The target is a carboxypeptidase-like regulatory domain-containing protein from Ekhidna sp.

Target sequence: MRILTVLAVLFIGSALNQTADAQLLPTKLRVTVIDGLGNFVEGATVSIYENEADYRASENAVSTMTTDKKGRVTFKDVKPVSYYIEATFDGKNNNGEGVMTSELSEGKINKVNTVIE

Starting minibinder sequence: EEFIKIKFELFVKTKEGEKSYPVVVYVSKDGKDVEIEFDEKIFKDKKKLEEIANFLVNLALMIHEDGDDVNTEKLERVMLRNFGVKFELLEIEQ

Backbone model:
């Protein structure tokens, strides 16, 4: 009678005894600003907000940056959450069209675009 | 010289219905050279044709830099709203 072999299967727990000293990779958000004609917009002011109320009030921006010659800004060390994006240039803005990001992927450069009109 | 091909389909309303036209943008690997291939007869209005071509060139440059992270759905709505033209991204060939 050979009953003993069934009980030896459960020693998997010791293989999980590794020390996780992984480096924390920064989460980044890159925003590209485009106008209604498809042109990249240099010198646009881009602000990001953690919630809708702050976005609607244009208050308590997490960060504010100005786009480069390619119409881009990169926000470094952001949280892996959704943000509201405000972009403005020359009296034009991106209000009213999909200004909220999806939840950002941790430890990656999250790339989005927005349109000002 | 090696180029990345970015293929679009334009959908244009005519009196006989909707017609589609292929448009191909070639972007060099370093992003410094761009060529666009399309049928000049898509529109009689050359200014409108040039504006749509510029829109697609800039979109192709963004795709060259950002790859599959580019959200074309918003840009499709912008093109439709501002030019009355639909487009679809068909393919990226390297």
């Amino acid at each position: 009678m050979r009953i003993l072999t069934v009980l030896a299967v459960l020693f998997i727990g010791s293989a999980l005894n590794q020390t996780a000293d992984a480096q924390l990779l920064p989460t980044k958000l890159r925003v590209t600003v485009i106008d209604g004609l498809g042109n990249f917009v240099e010198g646009a002011t881009v602000s990001i907000y953690e919630n809708e109320a702050d976005y609607r009030a244009s208050e308590n921006a997490v960060s504010t940056m100005t786009t480069d010659k390619k119409g881009r800004v990169t926000f470094k060390d952001v949280k892996p959450v959704s943000y509201y994006i405000e972009a403005t240039f020359d009296g034009k803005n991106n209000n009213g069209e999909g200004v909220m990001t999806s939840e950002l992927s941790e430890g990656k450069i999250n790339k989005v675009n927005t349109v000002i009109e | 010289e090696e180029f990345i091909k970015i293929k679009f389909e334009l959908f244009v309303k005519t009196k006989e219905g909707e017609k589609s036209y292929p448009v191909v943008v070639y972007v060099s690997k370093d992003g410094k050279d761009v060529e666009i291939e399309f049928d000049e007869k898509i529109f009689k209005d050359k200014k409108k044709l040039e504006e749509i071509a510029n829109f697609l060139v800039n979109l192709a440059l963004m795709i060259h830099e950002d790859g599959d992270d580019v959200n074309t759905e918003k840009l499709e709505r912008v093109m439709l709203r501002n030019f009355g033209v639909k487009f679809e991204l068909l393919e990226i060939e390297q």

All structures and changes in binding described here are computed predictions, not measurements.

## Mutant 1: L75A

Binder L75, in the second helix, packs against I34 on a target strand. With alanine there, predicted affinity falls steeply, and no reliable bound structure emerges. A methyl group is probably too short to cover this hydrophobic side chain.

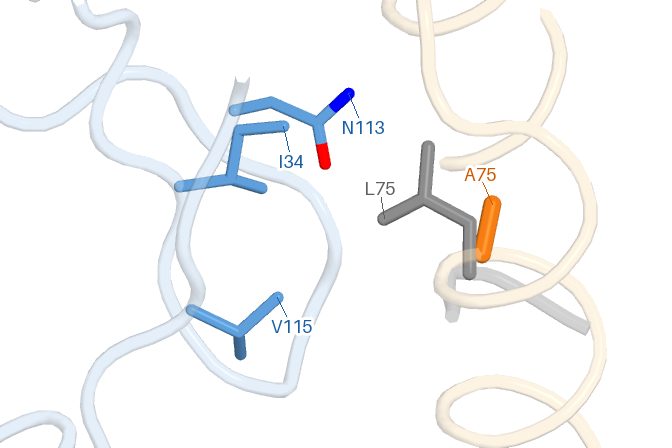
L75A overlaid on the earlier pose near target I34, N113 and V115, with the old side chain gray, the new one orange and target residues blue. The close-ups each come from a single predicted structure, whose polar contacts are dashed; the text goes by what most predictions agree on, which may be fewer bonds.

## Mutant 2: R81A

Further along that helix, R81 forms salt bridges with target E97 and E117. Alanine lowers predicted affinity and leaves the pose uncertain, presumably because the acidic pair loses a positive partner.

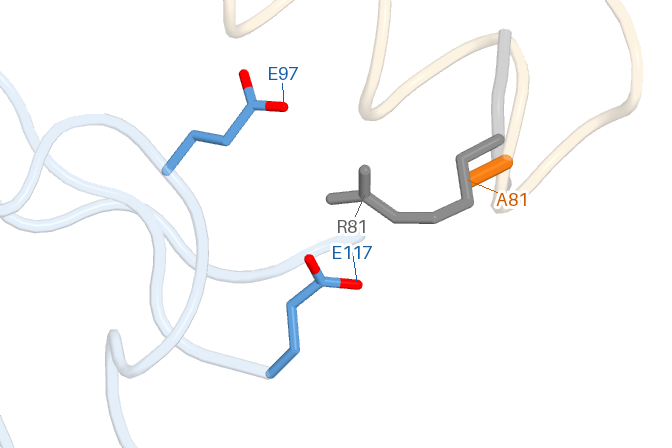
R81A with target E97 and E117.

## Mutant 3: M62W/R81Y

M62, in the binder's first helix, lies against target I34, F40 and N113, while R81 pairs with the two glutamates. Predicted affinity falls sharply, with no dependable pose. Tryptophan may crowd a site suited to flexible methionine, and tyrosine lacks arginine's charge, but this mutant cannot separate those effects.

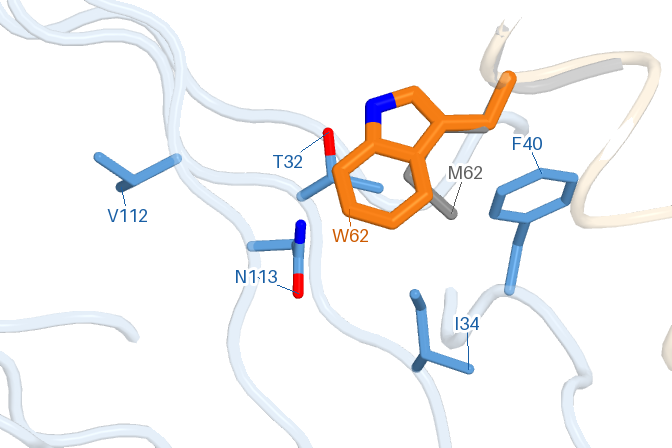
M62W overlaid on the earlier pose near target I34, F40 and N113.

## Mutant 4: N82Y

Binder N82, in the second helix, hydrogen-bonds to target E117 and the backbone of G36. Tyrosine brings a large fall in predicted affinity. The complex cannot be modelled with confidence, but a bulky ring seems unlikely to fit where a small amide meets the target's main chain.

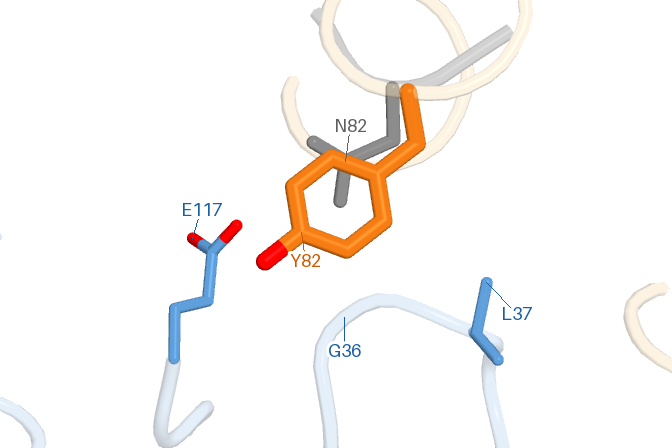
N82Y overlaid on the earlier pose near target G36, L37 and E117.

## Mutant 5: F55M

F55, in the first helix, rests on the target loop at L37 and G38. Although methionine is also hydrophobic, predicted affinity falls far below the incumbent's, and the binder finds no convincing placement. The flat ring may cover the exposed backbone at glycine better than a flexible chain can.

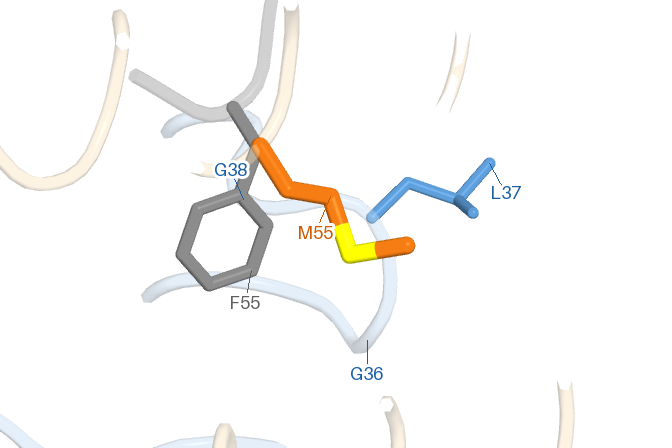
F55M with target G36, L37 and G38.

## Mutant 6: N71H

N71, in the binder loop between the helices, only grazes target N113. Predicted affinity is essentially unchanged by histidine. The new residue makes equally little contact, suggesting that neither side chain contributes much.

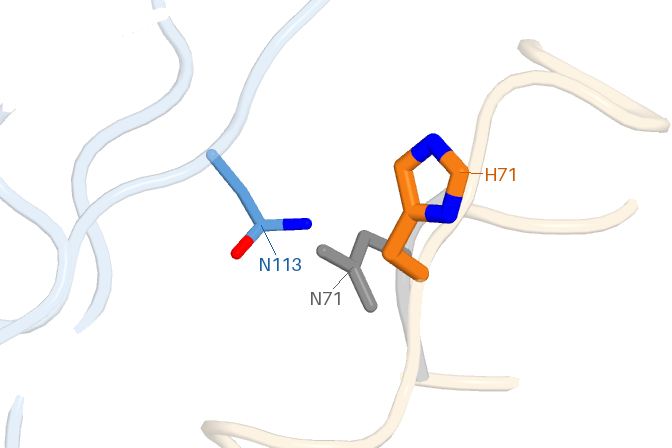
N71H beside target N113.

## Mutant 7: N58K/K74P

N58, in the first helix, hydrogen-bonds to the backbone of target G38 and packs on G38 and F40. K74, in the second, bonds to the backbone of target G98 and lies against V115. Together the mutations cause a severe fall in predicted affinity, leaving no trustworthy pose. Lysine may be too long to replace the amide, and proline may distort the helix; either could be responsible.

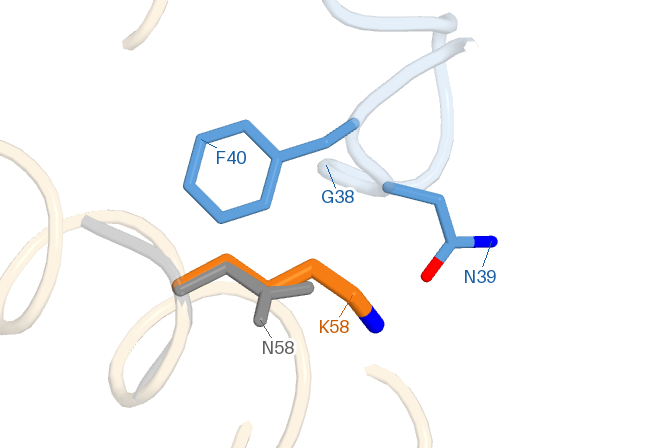
N58K overlaid on the earlier pose near target G38, N39 and F40.

## Mutant 8: K74Q/V78R

K74 contacts target G98 and V115, and V78, a helical turn away, packs on target G36 and V115. Predicted affinity falls heavily, and the binding mode is unresolved. A long, charged arginine plausibly suits valine's close nonpolar site poorly, though the glutamine may share the blame.

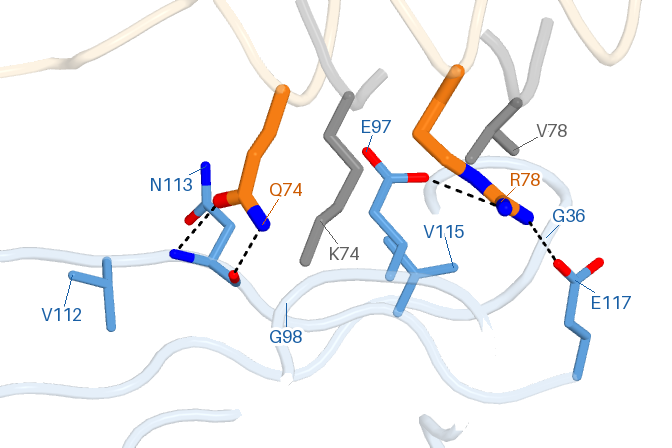
K74Q/V78R with target residues including G36, E97, G98 and V115.

## Mutant 9: M62V/R81I

Here β-branched residues replace M62, which covers target I34, F40 and N113, and R81, the partner of target E97 and E117. The result is a large fall in predicted affinity without a credible pose. Shorter reach at 62 and lost charge at 81 are both possible causes.

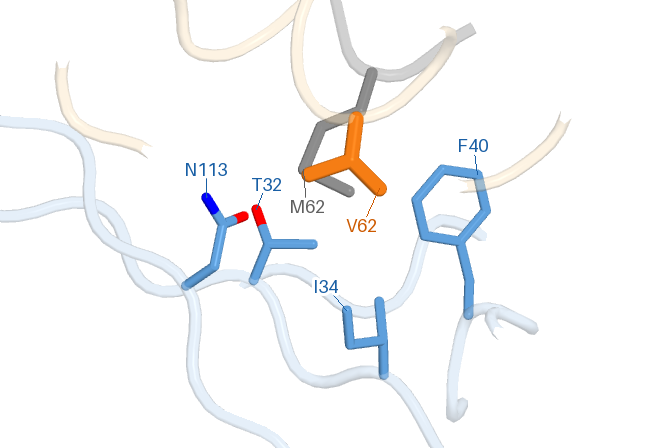
M62V with target T32, I34, F40 and N113.

## Mutant 10: T72I

T72, early in the binder's second helix, has no persistent contact with the target. With isoleucine, predicted affinity rises, and this mutant becomes the incumbent. I72 makes no steady contact either, but binder K74 now packs on target E97 and binder N82 on target G36. The effect may be indirect, through the seating of the helix; contacts at 72 itself do not explain it.

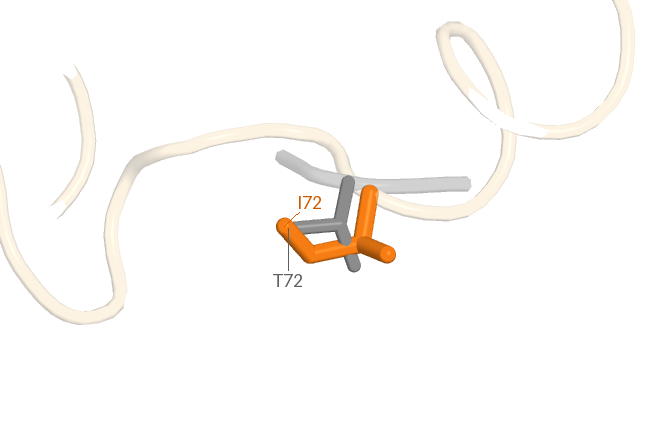
T72I, with no target residue close enough to be drawn.

## Mutant 11: F55E

This mutation puts a carboxylate in place of the ring that covers target L37 and G38. Relative to the new incumbent, predicted affinity falls drastically, and no pose is well supported. Charge is probably costly against leucine, and glutamate, like methionine, offers no aromatic face.

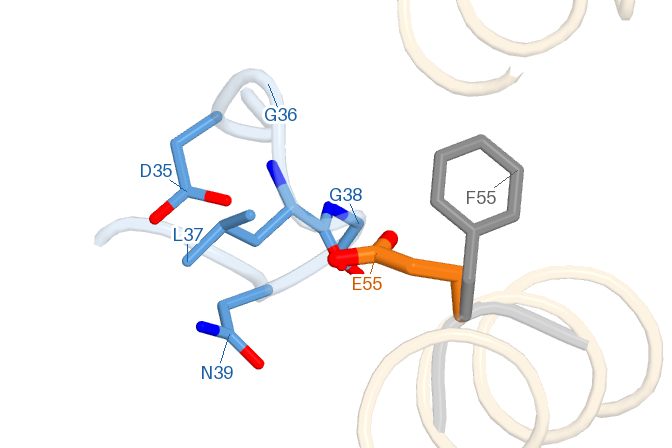
F55E overlaid on the earlier pose near the target loop from D35 to N39.

## Mutant 12: E65D/N71D

In the incumbent, first-helix E65 packs against target R72 and forms a salt bridge with it, while the backbone of binder N71 hydrogen-bonds to target N113. Predicted affinity rises, and both mutations are carried forward. The aspartates preserve those same contacts, so the structure offers no clear explanation. A shorter acid at 65 or added negative charge near the target's basic residues might help, but neither is tested alone.

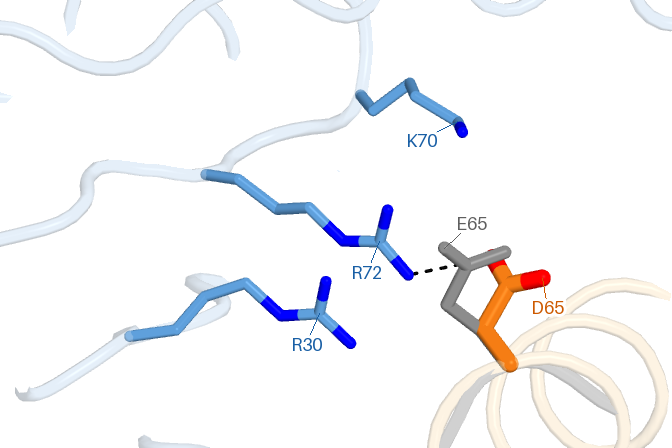
E65D, with the old binder overlaid on the new pose, near target R30, K70 and R72.

## Mutant 13: R81Y

Tyrosine now replaces R81, the salt-bridge partner of target E97 and E117, without an accompanying mutation. Predicted affinity falls markedly. Y81 scarcely reaches E117, and binder N82 loses its hydrogen bond to that residue. Every uncharged replacement tried at 81 occurs in a poorer design, which points to a need for positive charge.

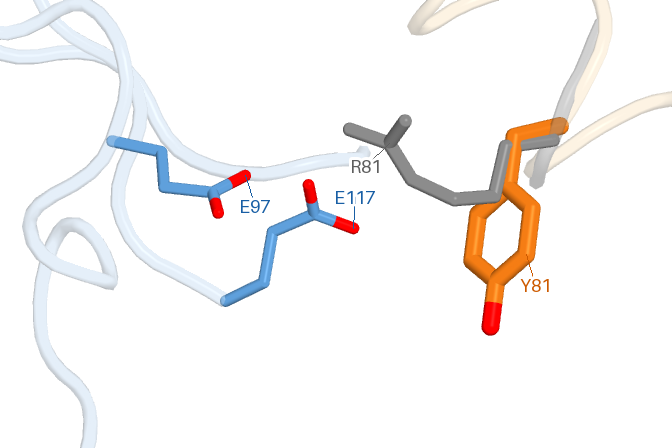
R81Y with target E97 and E117.

## Mutant 14: N82A

The incumbent's N82 packs on target G36 and hydrogen-bonds to its backbone and to E117. Trimming it to alanine produces a fall in predicted affinity. A82 touches only target L37, and binder D71 loses its backbone bond to target N113. Taken with the tyrosine result, this suggests that the site favors a compact hydrogen-bonding group.

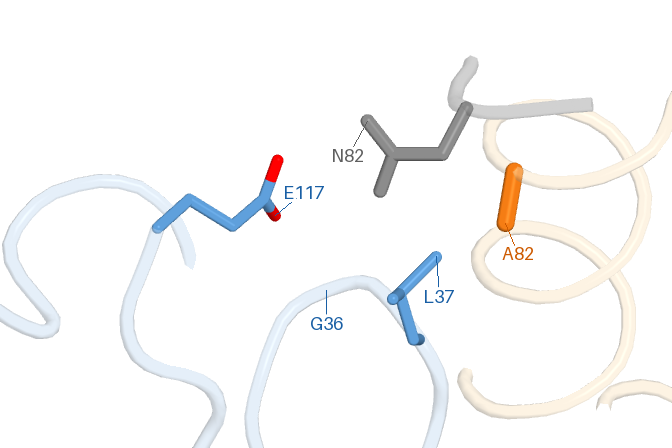
N82A with target G36, L37 and E117.

## Mutant 15: K74L

K74 at this stage packs on target E97 and V115 and hydrogen-bonds to the backbone of N113. Predicted affinity rises strongly with leucine, making this the new incumbent. L74 packs on all three residues. Binder D65 and D69 gain salt bridges with target K70 and K111, respectively, and binder D71 packs on N113, although the M62 contact with N113 and the N82 bond to E117 disappear.

Leucine probably covers this surface without the cost of partly burying a charge. The earlier proline and glutamine offer no comparable hydrophobic side chain, though each came with a second mutation.

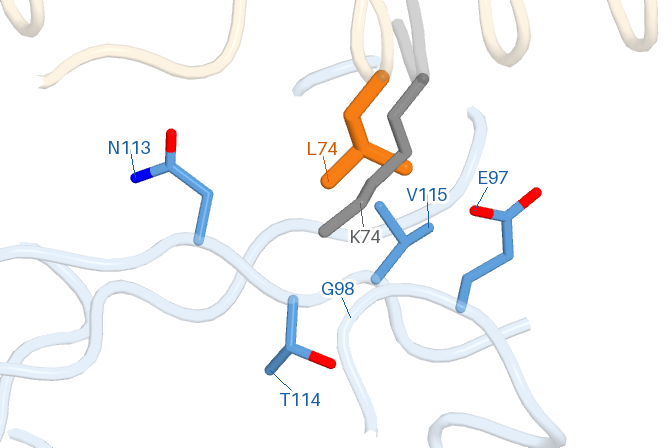
K74L with target E97, G98, N113, T114 and V115.

## Mutant 16: D66E

D66, in the first helix, forms a salt bridge with target R30 and packs on K111. Lengthening it to glutamate lowers predicted affinity. E66 still touches K111 but trades R30 for a salt bridge with target R72 and a hydrogen bond to T32, while binder L74 loses contact with target N113. The extra methylene apparently steers the charge to a less useful partner.

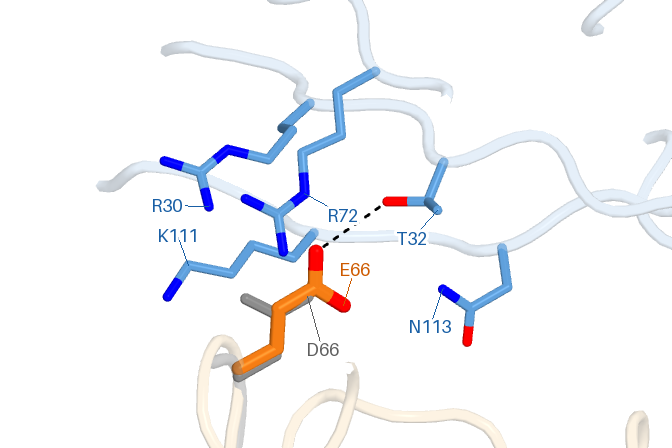
D66E, with the old binder overlaid on the new pose, near target R30, T32, R72 and K111.

## The final design and the target's preferences

The best design carries E65D/N71D/T72I/K74L. Its predicted affinity is far above that of the start, and its interface is modelled with confidence.

Final sequence: EEFIKIKFELFVKTKEGEKSYPVVVYVSKDGKDVEIEFDEKIFKDKKKLEEIANFLVNLALMIHDDGDDVDIELLERVMLRNFGVKFELLEIEQ

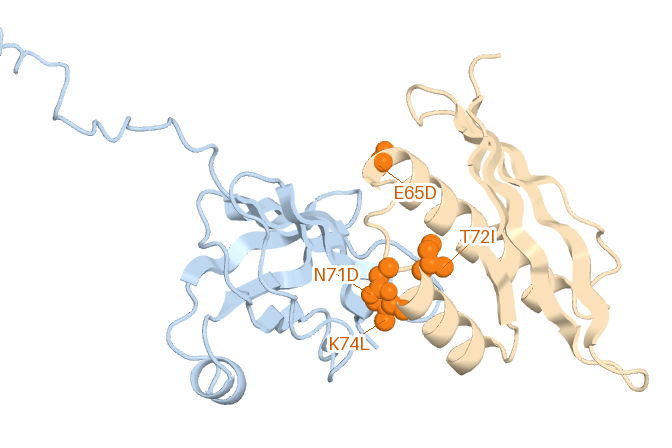
The final complex, with the target pale blue, the binder pale orange and side chains that differ from the start as orange spheres.

The predictions favor a hydrophobic center, with binder L74 on target V115 and binder L75 on target I34. Binder M62 and V78 extend this surface, although they were changed only in double mutants. Along the target's G36 to F40 loop, they favor an aromatic ring at binder position 55 and a small amide at 82. Binder N58 makes a similar backbone hydrogen bond, but its importance is not isolated.

Around this center, the favored charges complement the target. Binder R81, joined by R77 in the final model, faces the acidic patch of E97 and E117. Binder D65, D66 and D69 face the basic patch of R30, K70, R72 and K111, with aspartate preferred to glutamate at 66. Away from direct contact, isoleucine is favored over threonine at binder position 72. The predictions argue against shrinking L75, replacing the ring at 55 with a flexible or charged chain, neutralizing R81, or exchanging N82 for a bulky ring or a bare methyl group.